The target is a nucleotidyltransferase from Pseudomonadota bacteria. The site in question spans exposed helix surfaces and two neighboring loops, where hydrophobic side chains lie among charged ones.

Target sequence: MKNQDMRRRIAHAAARLLAEDGSLDYGSAKRKAARQLGAPDSGSLPDNQQVEEALRSYQALYQADETRAQLALLRQTAIEYMEQLADFDPHLTGAVLNGTAGPHADINLQLFTDEQKDVEFLLMRLASPYQAGEHRVPDAAGRAYPRYIIEDPRAPVDLVVYPATELRNMKRLQADGSPRRLRLPQVRALV

The starting design is a 90-residue minibinder with two helices: GKLTEAELKLQAEDAQGIADLKAKFMANKAKNNKKMDELAAEKKEKGMPDKEDIKKARKIAKHYAKKFKPLVDEYVEHRKILVALAEKAL

In silico complex, binder last:
């Protein structure tokens, strides 16, 4: 095997070892990686900068995988709530819809119903903690809409309740042409 | 990656912990809903719900929401361990 190829393989293996075992130093990780790859002599060892660069690449990829798993969990959680809220024309919006949700993202739902009291009655039957509040629109009329935050162990679920007619007054598309909100059938297609 | 025998035992224990917690979440919700059903049946003979009926319903929901909160903390700990073990097994 060519010296350059072996050095690169050792750097990647050492980076994995460092990521998995916080007690290893760079030198120990390189020697262990070389043994695992059948190249124990030191003629092919990467320098510490090559190992650090591989470690950054490994950690960046690992974070991306966590983000995808978290997004899938958040989307499935949203579906479960939208199924329970089906009478209130639920829509998913925000970072979970867009696929931009980070590790601490809330699930944002919009409800469109004239039966606003019935929303809190349904929430009371979930037996999960929730906080009631208001969503204030920044306009001269000072309009405020009921808002509930459900404390779900998977993520907070942020609900805003609009009159049924309000949906037609809202923009349908984001600047990039993608939808601002989706109903349950379209959200199911995302998973 | 393969899990050791000790890690497989830990995985099974935490998976059982989550299953037990799911049962506790469902039991807590069922008790809450039994109380809500009792309140609704009482109100059926009196007509429209008034302010006091809504206050009673909120009190019931708050009571069982308080019972839910410590179960969440326990669920989070089990899930952290299971995620770490699943990633090692890859």
């Amino acid at each position: 095997m060519k010296n350059q190829d072996m050095r690169r393989r050792i750097a990647h293996a050492a980076a994995r070892l460092l990521a998995e075992d916080g007690s290893l130093d760079y030198g120990s990780a390189k020697r262990k990686a070389a043994r695992q790859l059948g190249a124990p002599d030191s003629g092919s060892l990467p320098d510490n900068q090559q190992v650090e660069e591989a470690l950054r690449s490994y950690q960046a990829l690992y974070q991306a995988d966590e983000t995808r798993a978290q997004l899938a969990l958040l989307r499935q959680t949203a579906i479960e709530y939208m199924e329970q809220l089906a009478d209130f024309d639920p829509h998913l919006t925000g970072a979970v819809l867009n696929g931009t949700a980070g590790p601490h993202a809330d699930i944002n739902l919009q409800l469109f119903t004239d039966e606003q009291k019935d929303v809190e009655f349904l929430l009371m039957r979930l037996a999960s903690p929730y906080q009631a509040g208001e969503h204030r629109v920044p306009d001269a009329a000072g309009r405020a809409y009921p808002r509930y935050i459900i404390e779900d162990p998977r993520a907070p679920v942020d609900l805003v309740v609009y009159p049924a007619t309000e949906l037609r007054n809202m923009k349908r598309l984001q600047a990039d042409g993608s939808p601002r909100r989706l109903r349950l059938p379209q959200v199911r297609a995302l998973v | 990656g393969k899990l050791t025998e000790a890690e497989l035992k830990l995985q099974a224990e935490d998976a059982q912990g989550i299953a037990d917690l799911k049962a506790k979440f469902m039991a807590n919700k069922a008790k809450n809903n039994k109380k809500m059903d009792e309140l609704a049946a009482e109100k059926k003979e009196k007509g429209m719900p008034d302010k006091e009926d809504i206050k009673k319903a909120r009190k019931i929901a708050k009571h069982y929401a308080k019972k839910f909160k410590p179960l969440v903390d326990e669920y989070v700990e089990h899930r952290k361990i299971l995620v770490a073990l699943a990633e090692k097994a890859l």

At the outset, the binder's first helix lies against target residues Met124 to Ala127, while its second runs past the target's Phe121, Pro129, Pro153 and Leu73. All structures and effects described here come from computational prediction, and none has been confirmed by experiment. Each mutant is built on, and compared with, the best design so far, called the reference.

## Mutant 1: Arg79Tyr

Arg79, on the binder's second helix, rests against the target's Leu73. With tyrosine in its place, predicted binding is improved, and the mutant becomes the reference. Tyr79 keeps that contact as the binder shifts position. A broad, uncharged ring plausibly suits a leucine neighbor better than a flexible, charged chain does.

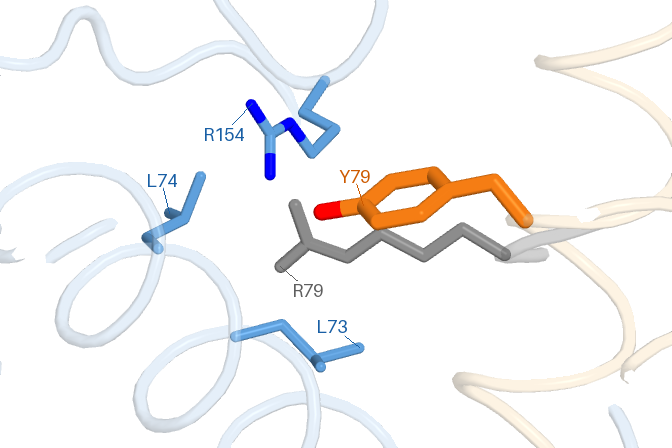
Arg79Tyr near target Leu73, Leu74 and Arg154, with the old binder overlaid on the new pose, the old side chain gray, the new one orange and target residues blue. In every panel, a dashed line is a polar contact in that particular model; the discussion ignores those that don't recur across predictions.

## Mutant 2: Met36Leu

In the first helix, the binder's Met36 touches target Met124 and Arg125. Leucine is predicted to be beneficial and is carried forward. Its partners are the same, so the contacts alone do not explain the gain, though a less flexible side chain may be easier to hold in place.

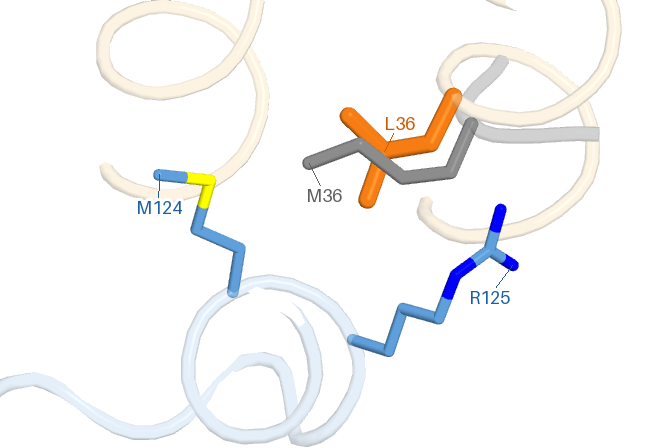
Met36Leu beside target Met124 and Arg125.

## Mutant 3: Asn33Tyr

The binder's Asn33, one turn earlier, lies against target Arg125 and hydrogen-bonds to its backbone. The predicted effect of tyrosine is strongly negative, so asparagine stays. The mutant cannot be placed reliably on the target. A bulky ring probably cannot reproduce the short amide's close approach to the backbone.

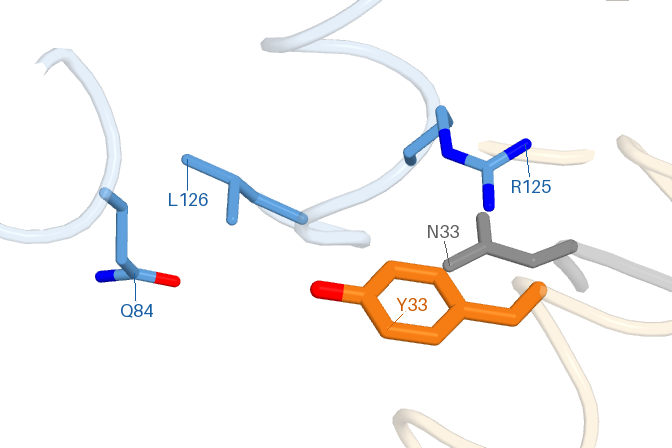
Asn33Tyr with target Gln84, Arg125 and Leu126.

## Mutant 4: Ala65Gln

Ala65, in the binder's second helix, meets the target loop at Ser128 and Pro129. The glutamine mutant is predicted to bind worse and is set aside. Gln65 adds a contact with target Ala127 and a hydrogen bond to the backbone of target Ser128, but the binder moves and loses contacts along target Asp152 to Arg154. Making room for the longer side chain seems to cost more than the new bond returns.

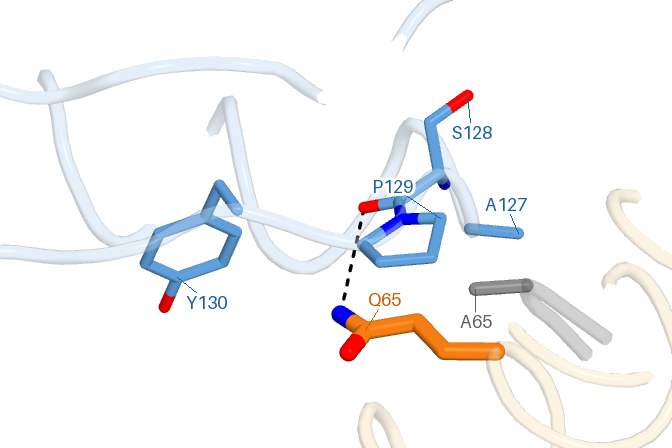
Ala65Gln at target Ala127, Ser128, Pro129 and Tyr130.

## Mutant 5: Ala65Asn

The same loop-facing alanine now becomes asparagine. Predicted binding is sharply reduced, and Ala65 remains. No dependable bound arrangement emerges. Asparagine is shorter than glutamine, so size cannot be the whole story: its polar group close to the backbone and its poorer fit in helices may also matter.

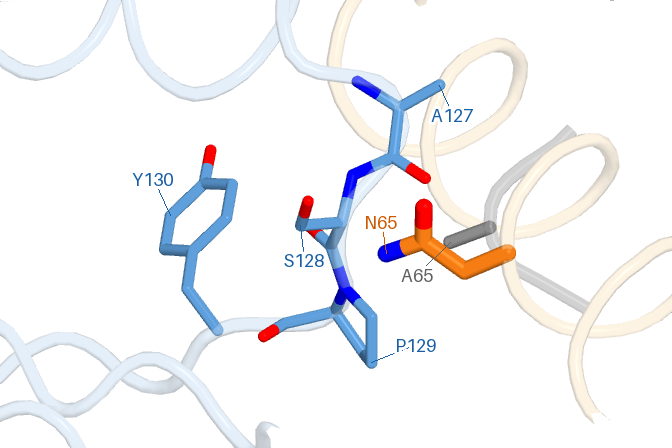
Ala65Asn overlaid on the reference pose, with target Ala127 to Tyr130.

## Mutant 6: Asp37Phe + Tyr79Leu

Asp37, on the binder's first helix, forms a salt bridge with target Arg125, while binder Tyr79 touches target Leu73 and hydrogen-bonds to the backbone of target Ala72. Together the mutations are predicted to be highly deleterious, and neither is kept. The binder's placement becomes uncertain. The new side chains can make neither polar interaction, but the blame cannot be divided between them.

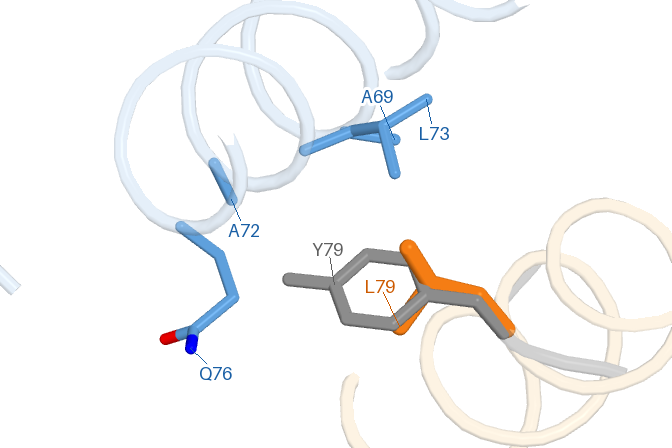
Tyr79Leu overlaid on the reference pose, with target Ala69, Ala72, Leu73 and Gln76.

## Mutant 7: Val76Lys

Val76, on the binder's second helix, contacts target Leu73 and Arg154. Lysine has a positive predicted effect and joins the reference. It lies against target Pro153 instead, and the binder resettles, gaining contacts with target Phe121, Ala127 and Pro129 while losing others with Gln84, Ser128 and Asp152. Lys76 forms no salt bridge, so the benefit may come from this repositioning.

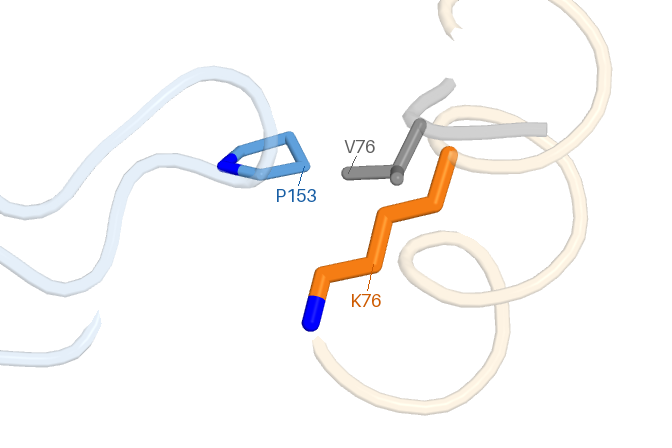
Val76Lys beside target Pro153, with the old binder overlaid on the new pose.

## Mutant 8: Asp53Phe

Asp53, early in the binder's second helix, has no consistent partner on the target. The phenylalanine mutant is predicted to bind better and takes over as the reference. Phe53 reaches the target's Phe121, displacing binder Ile54 as its partner. Pairing two aromatic rings likely buries enough hydrophobic surface to outweigh the contacts lost elsewhere.

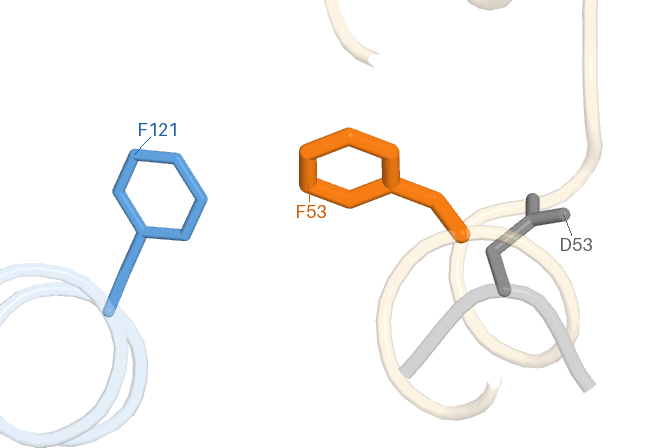
Asp53Phe with target Phe121.

## Mutant 9: Glu87Lys

At the far end of that helix, binder Glu87 sits against target Asp65, Glu66 and Ala69. Reversing its charge reduces predicted binding, so glutamate is retained. Lys87 does form a salt bridge with target Glu66, but binder Tyr79, Val83 and Leu90 lose their respective contacts with target Arg154, Gln70 and Arg68. The charge pair apparently fails to pay for that lost packing.

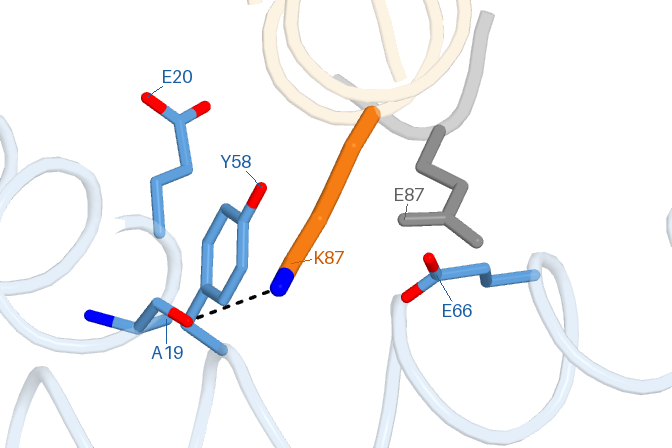
Glu87Lys with target Ala19, Glu20, Tyr58 and Glu66, the old binder overlaid on the new pose.

## Mutant 10: Val72Asn

Val72, midway along the binder's second helix, leans on target Pro153. With asparagine, predicted binding is essentially unchanged, and the reference keeps valine. Asn72 touches the same proline, suggesting that a compact side chain can serve here whether or not it is polar.

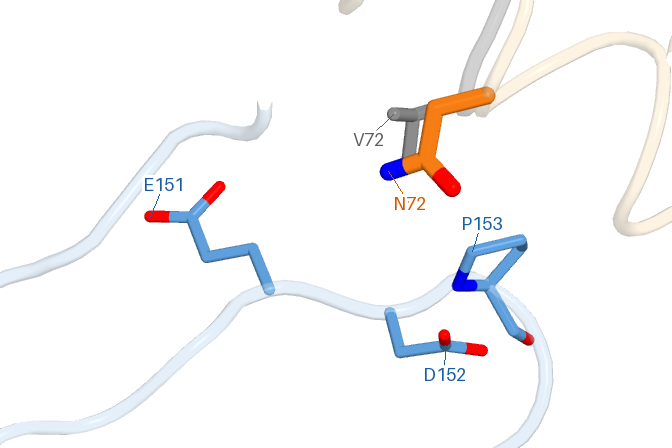
Val72Asn near target Glu151, Asp152 and Pro153.

## Mutant 11: Tyr79His

In the reference, binder Tyr79 lies against target Leu73 and Arg154. Histidine is predicted to be deleterious and is not adopted. His79 makes no lasting contact with the target. Its smaller, more polar ring probably lacks the reach and hydrophobic surface of tyrosine.

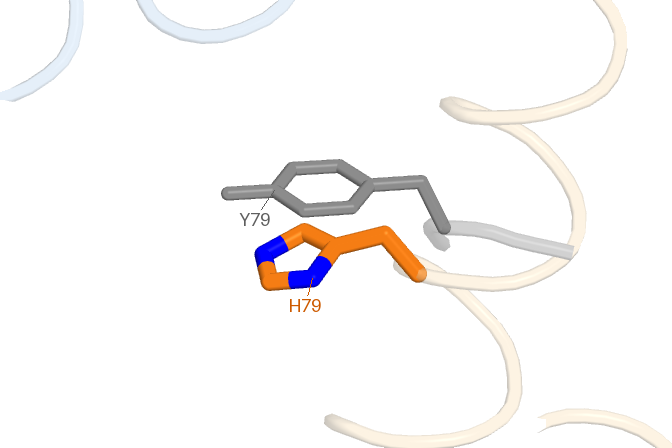
Tyr79His, with the old binder overlaid on the new pose and no target residue near enough to draw.

## Mutant 12: Asn32Tyr + Glu87Phe

Asn32, on the binder's first helix, hydrogen-bonds to the backbone of target Met124 and touches target Ala127, while binder Glu87 meets target Asp65, Glu66 and Ala69. This mutant is predicted to bind much worse, and the reference stands. The binder docks differently, with Tyr32 along target Ala127 to Pro129 and Phe87 on target Asp65. Losing the backbone hydrogen bond may contribute, but neither mutation is tested alone.

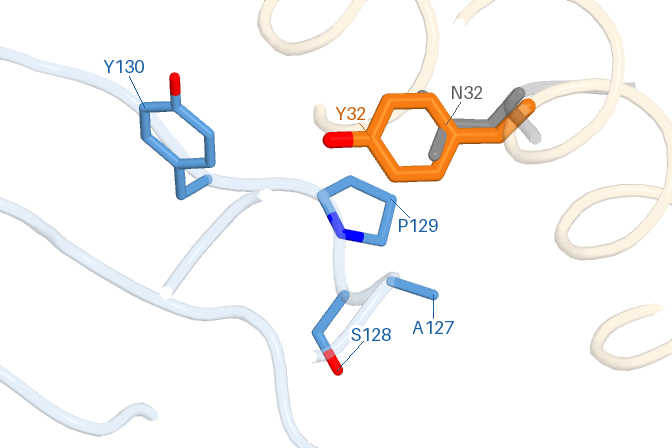
Asn32Tyr with target Ala127 to Tyr130, the old binder overlaid on the new pose.

## Mutant 13: Ile54Glu

Ile54, on the binder's second helix, now only grazes target Met124. Glutamate is predicted to be roughly neutral and is not carried forward. Glu54 contacts target Phe121 and forms a salt bridge with target Lys117. The cost of drawing charged groups away from water may cancel their attraction.

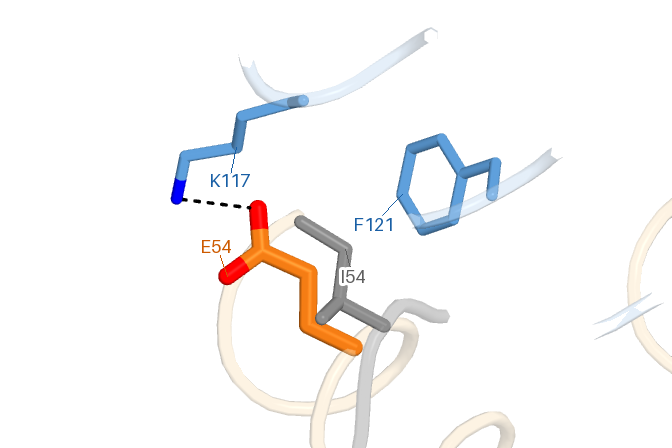
Ile54Glu with target Lys117 and Phe121.

## Mutant 14: Ile54Val

The same lightly engaged isoleucine is trimmed to valine. Predicted binding is about the same, and Ile54 stays. Val54 touches target Phe121. With three different side chains faring alike, this position appears to contribute little.

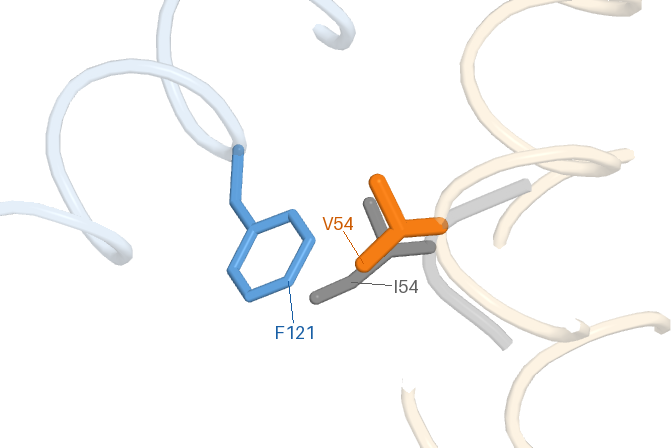
Ile54Val beside target Phe121.

## Mutant 15: Phe68Asn + Val72Asn

On the binder's second helix, Phe68 covers target Ser128 and Pro129, and Val72 meets target Pro153. The predicted effect of the pair is positive, and both are kept. Asn68 hydrogen-bonds to the backbone of target Ala127, and Asn72 maintains the proline contact. Binder Phe25 and Ile54 also gain contacts with target Ser128 and Phe121, respectively. Because Val72Asn alone is neutral on the same reference, the gain likely comes from Phe68Asn, although the two could cooperate.

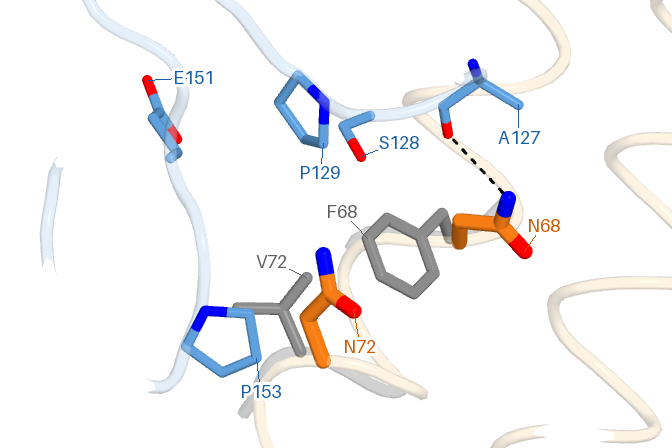
Phe68Asn + Val72Asn with target Ala127, Ser128, Pro129, Glu151 and Pro153.

## What the target wants

Mutant 15 is the best design overall, carrying Met36Leu + Asp53Phe + Phe68Asn + Val72Asn + Val76Lys + Arg79Tyr. It is predicted to bind far better than the start, and its interface is modelled with confidence.

Final sequence: GKLTEAELKLQAEDAQGIADLKAKFMANKAKNNKKLDELAAEKKEKGMPDKEFIKKARKIAKHYAKKNKPLNDEYKEHYKILVALAEKAL

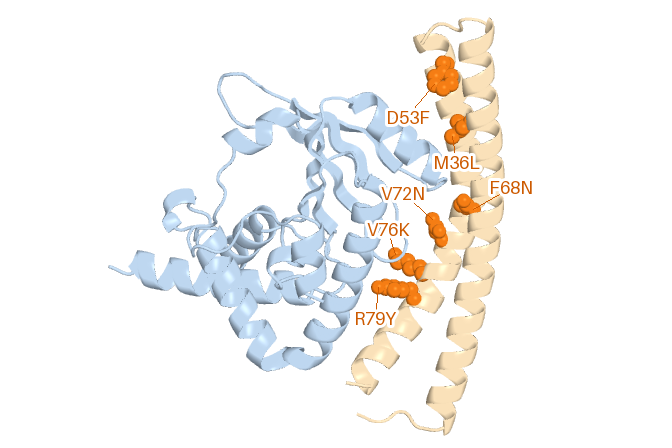
The final complex, with the target pale blue, the binder pale orange and side chains that differ from the start as orange spheres.

The predictions favor short polar side chains that reach the target's backbone from Met124 to Ala127, as binder Asn32, Asn33 and Asn68 do. Around them, they favor hydrophobic packing: leucine at binder position 36 against target Met124, phenylalanine at 53 against target Phe121, and tyrosine at 79 near target Leu73 and Arg154. Facing the target's loops, a small alanine is preferred at 65 and lysine over valine at 76. Salt bridges from binder Asp37, Arg58 and Lys69 to target Arg125, Glu120 and Glu151 are present in both the starting and final designs, though none is tested in isolation. Binder positions 54 and 72 tolerate the alternatives tried.

The predictions disfavor a bulky ring at binder position 33, amides at 65, histidine at 79 and lysine at 87, along with both double mutants that replace polar anchors with aromatic or hydrophobic side chains. They also suggest that a new hydrogen bond or salt bridge is a poor trade when it pulls the rest of the helix out of contact.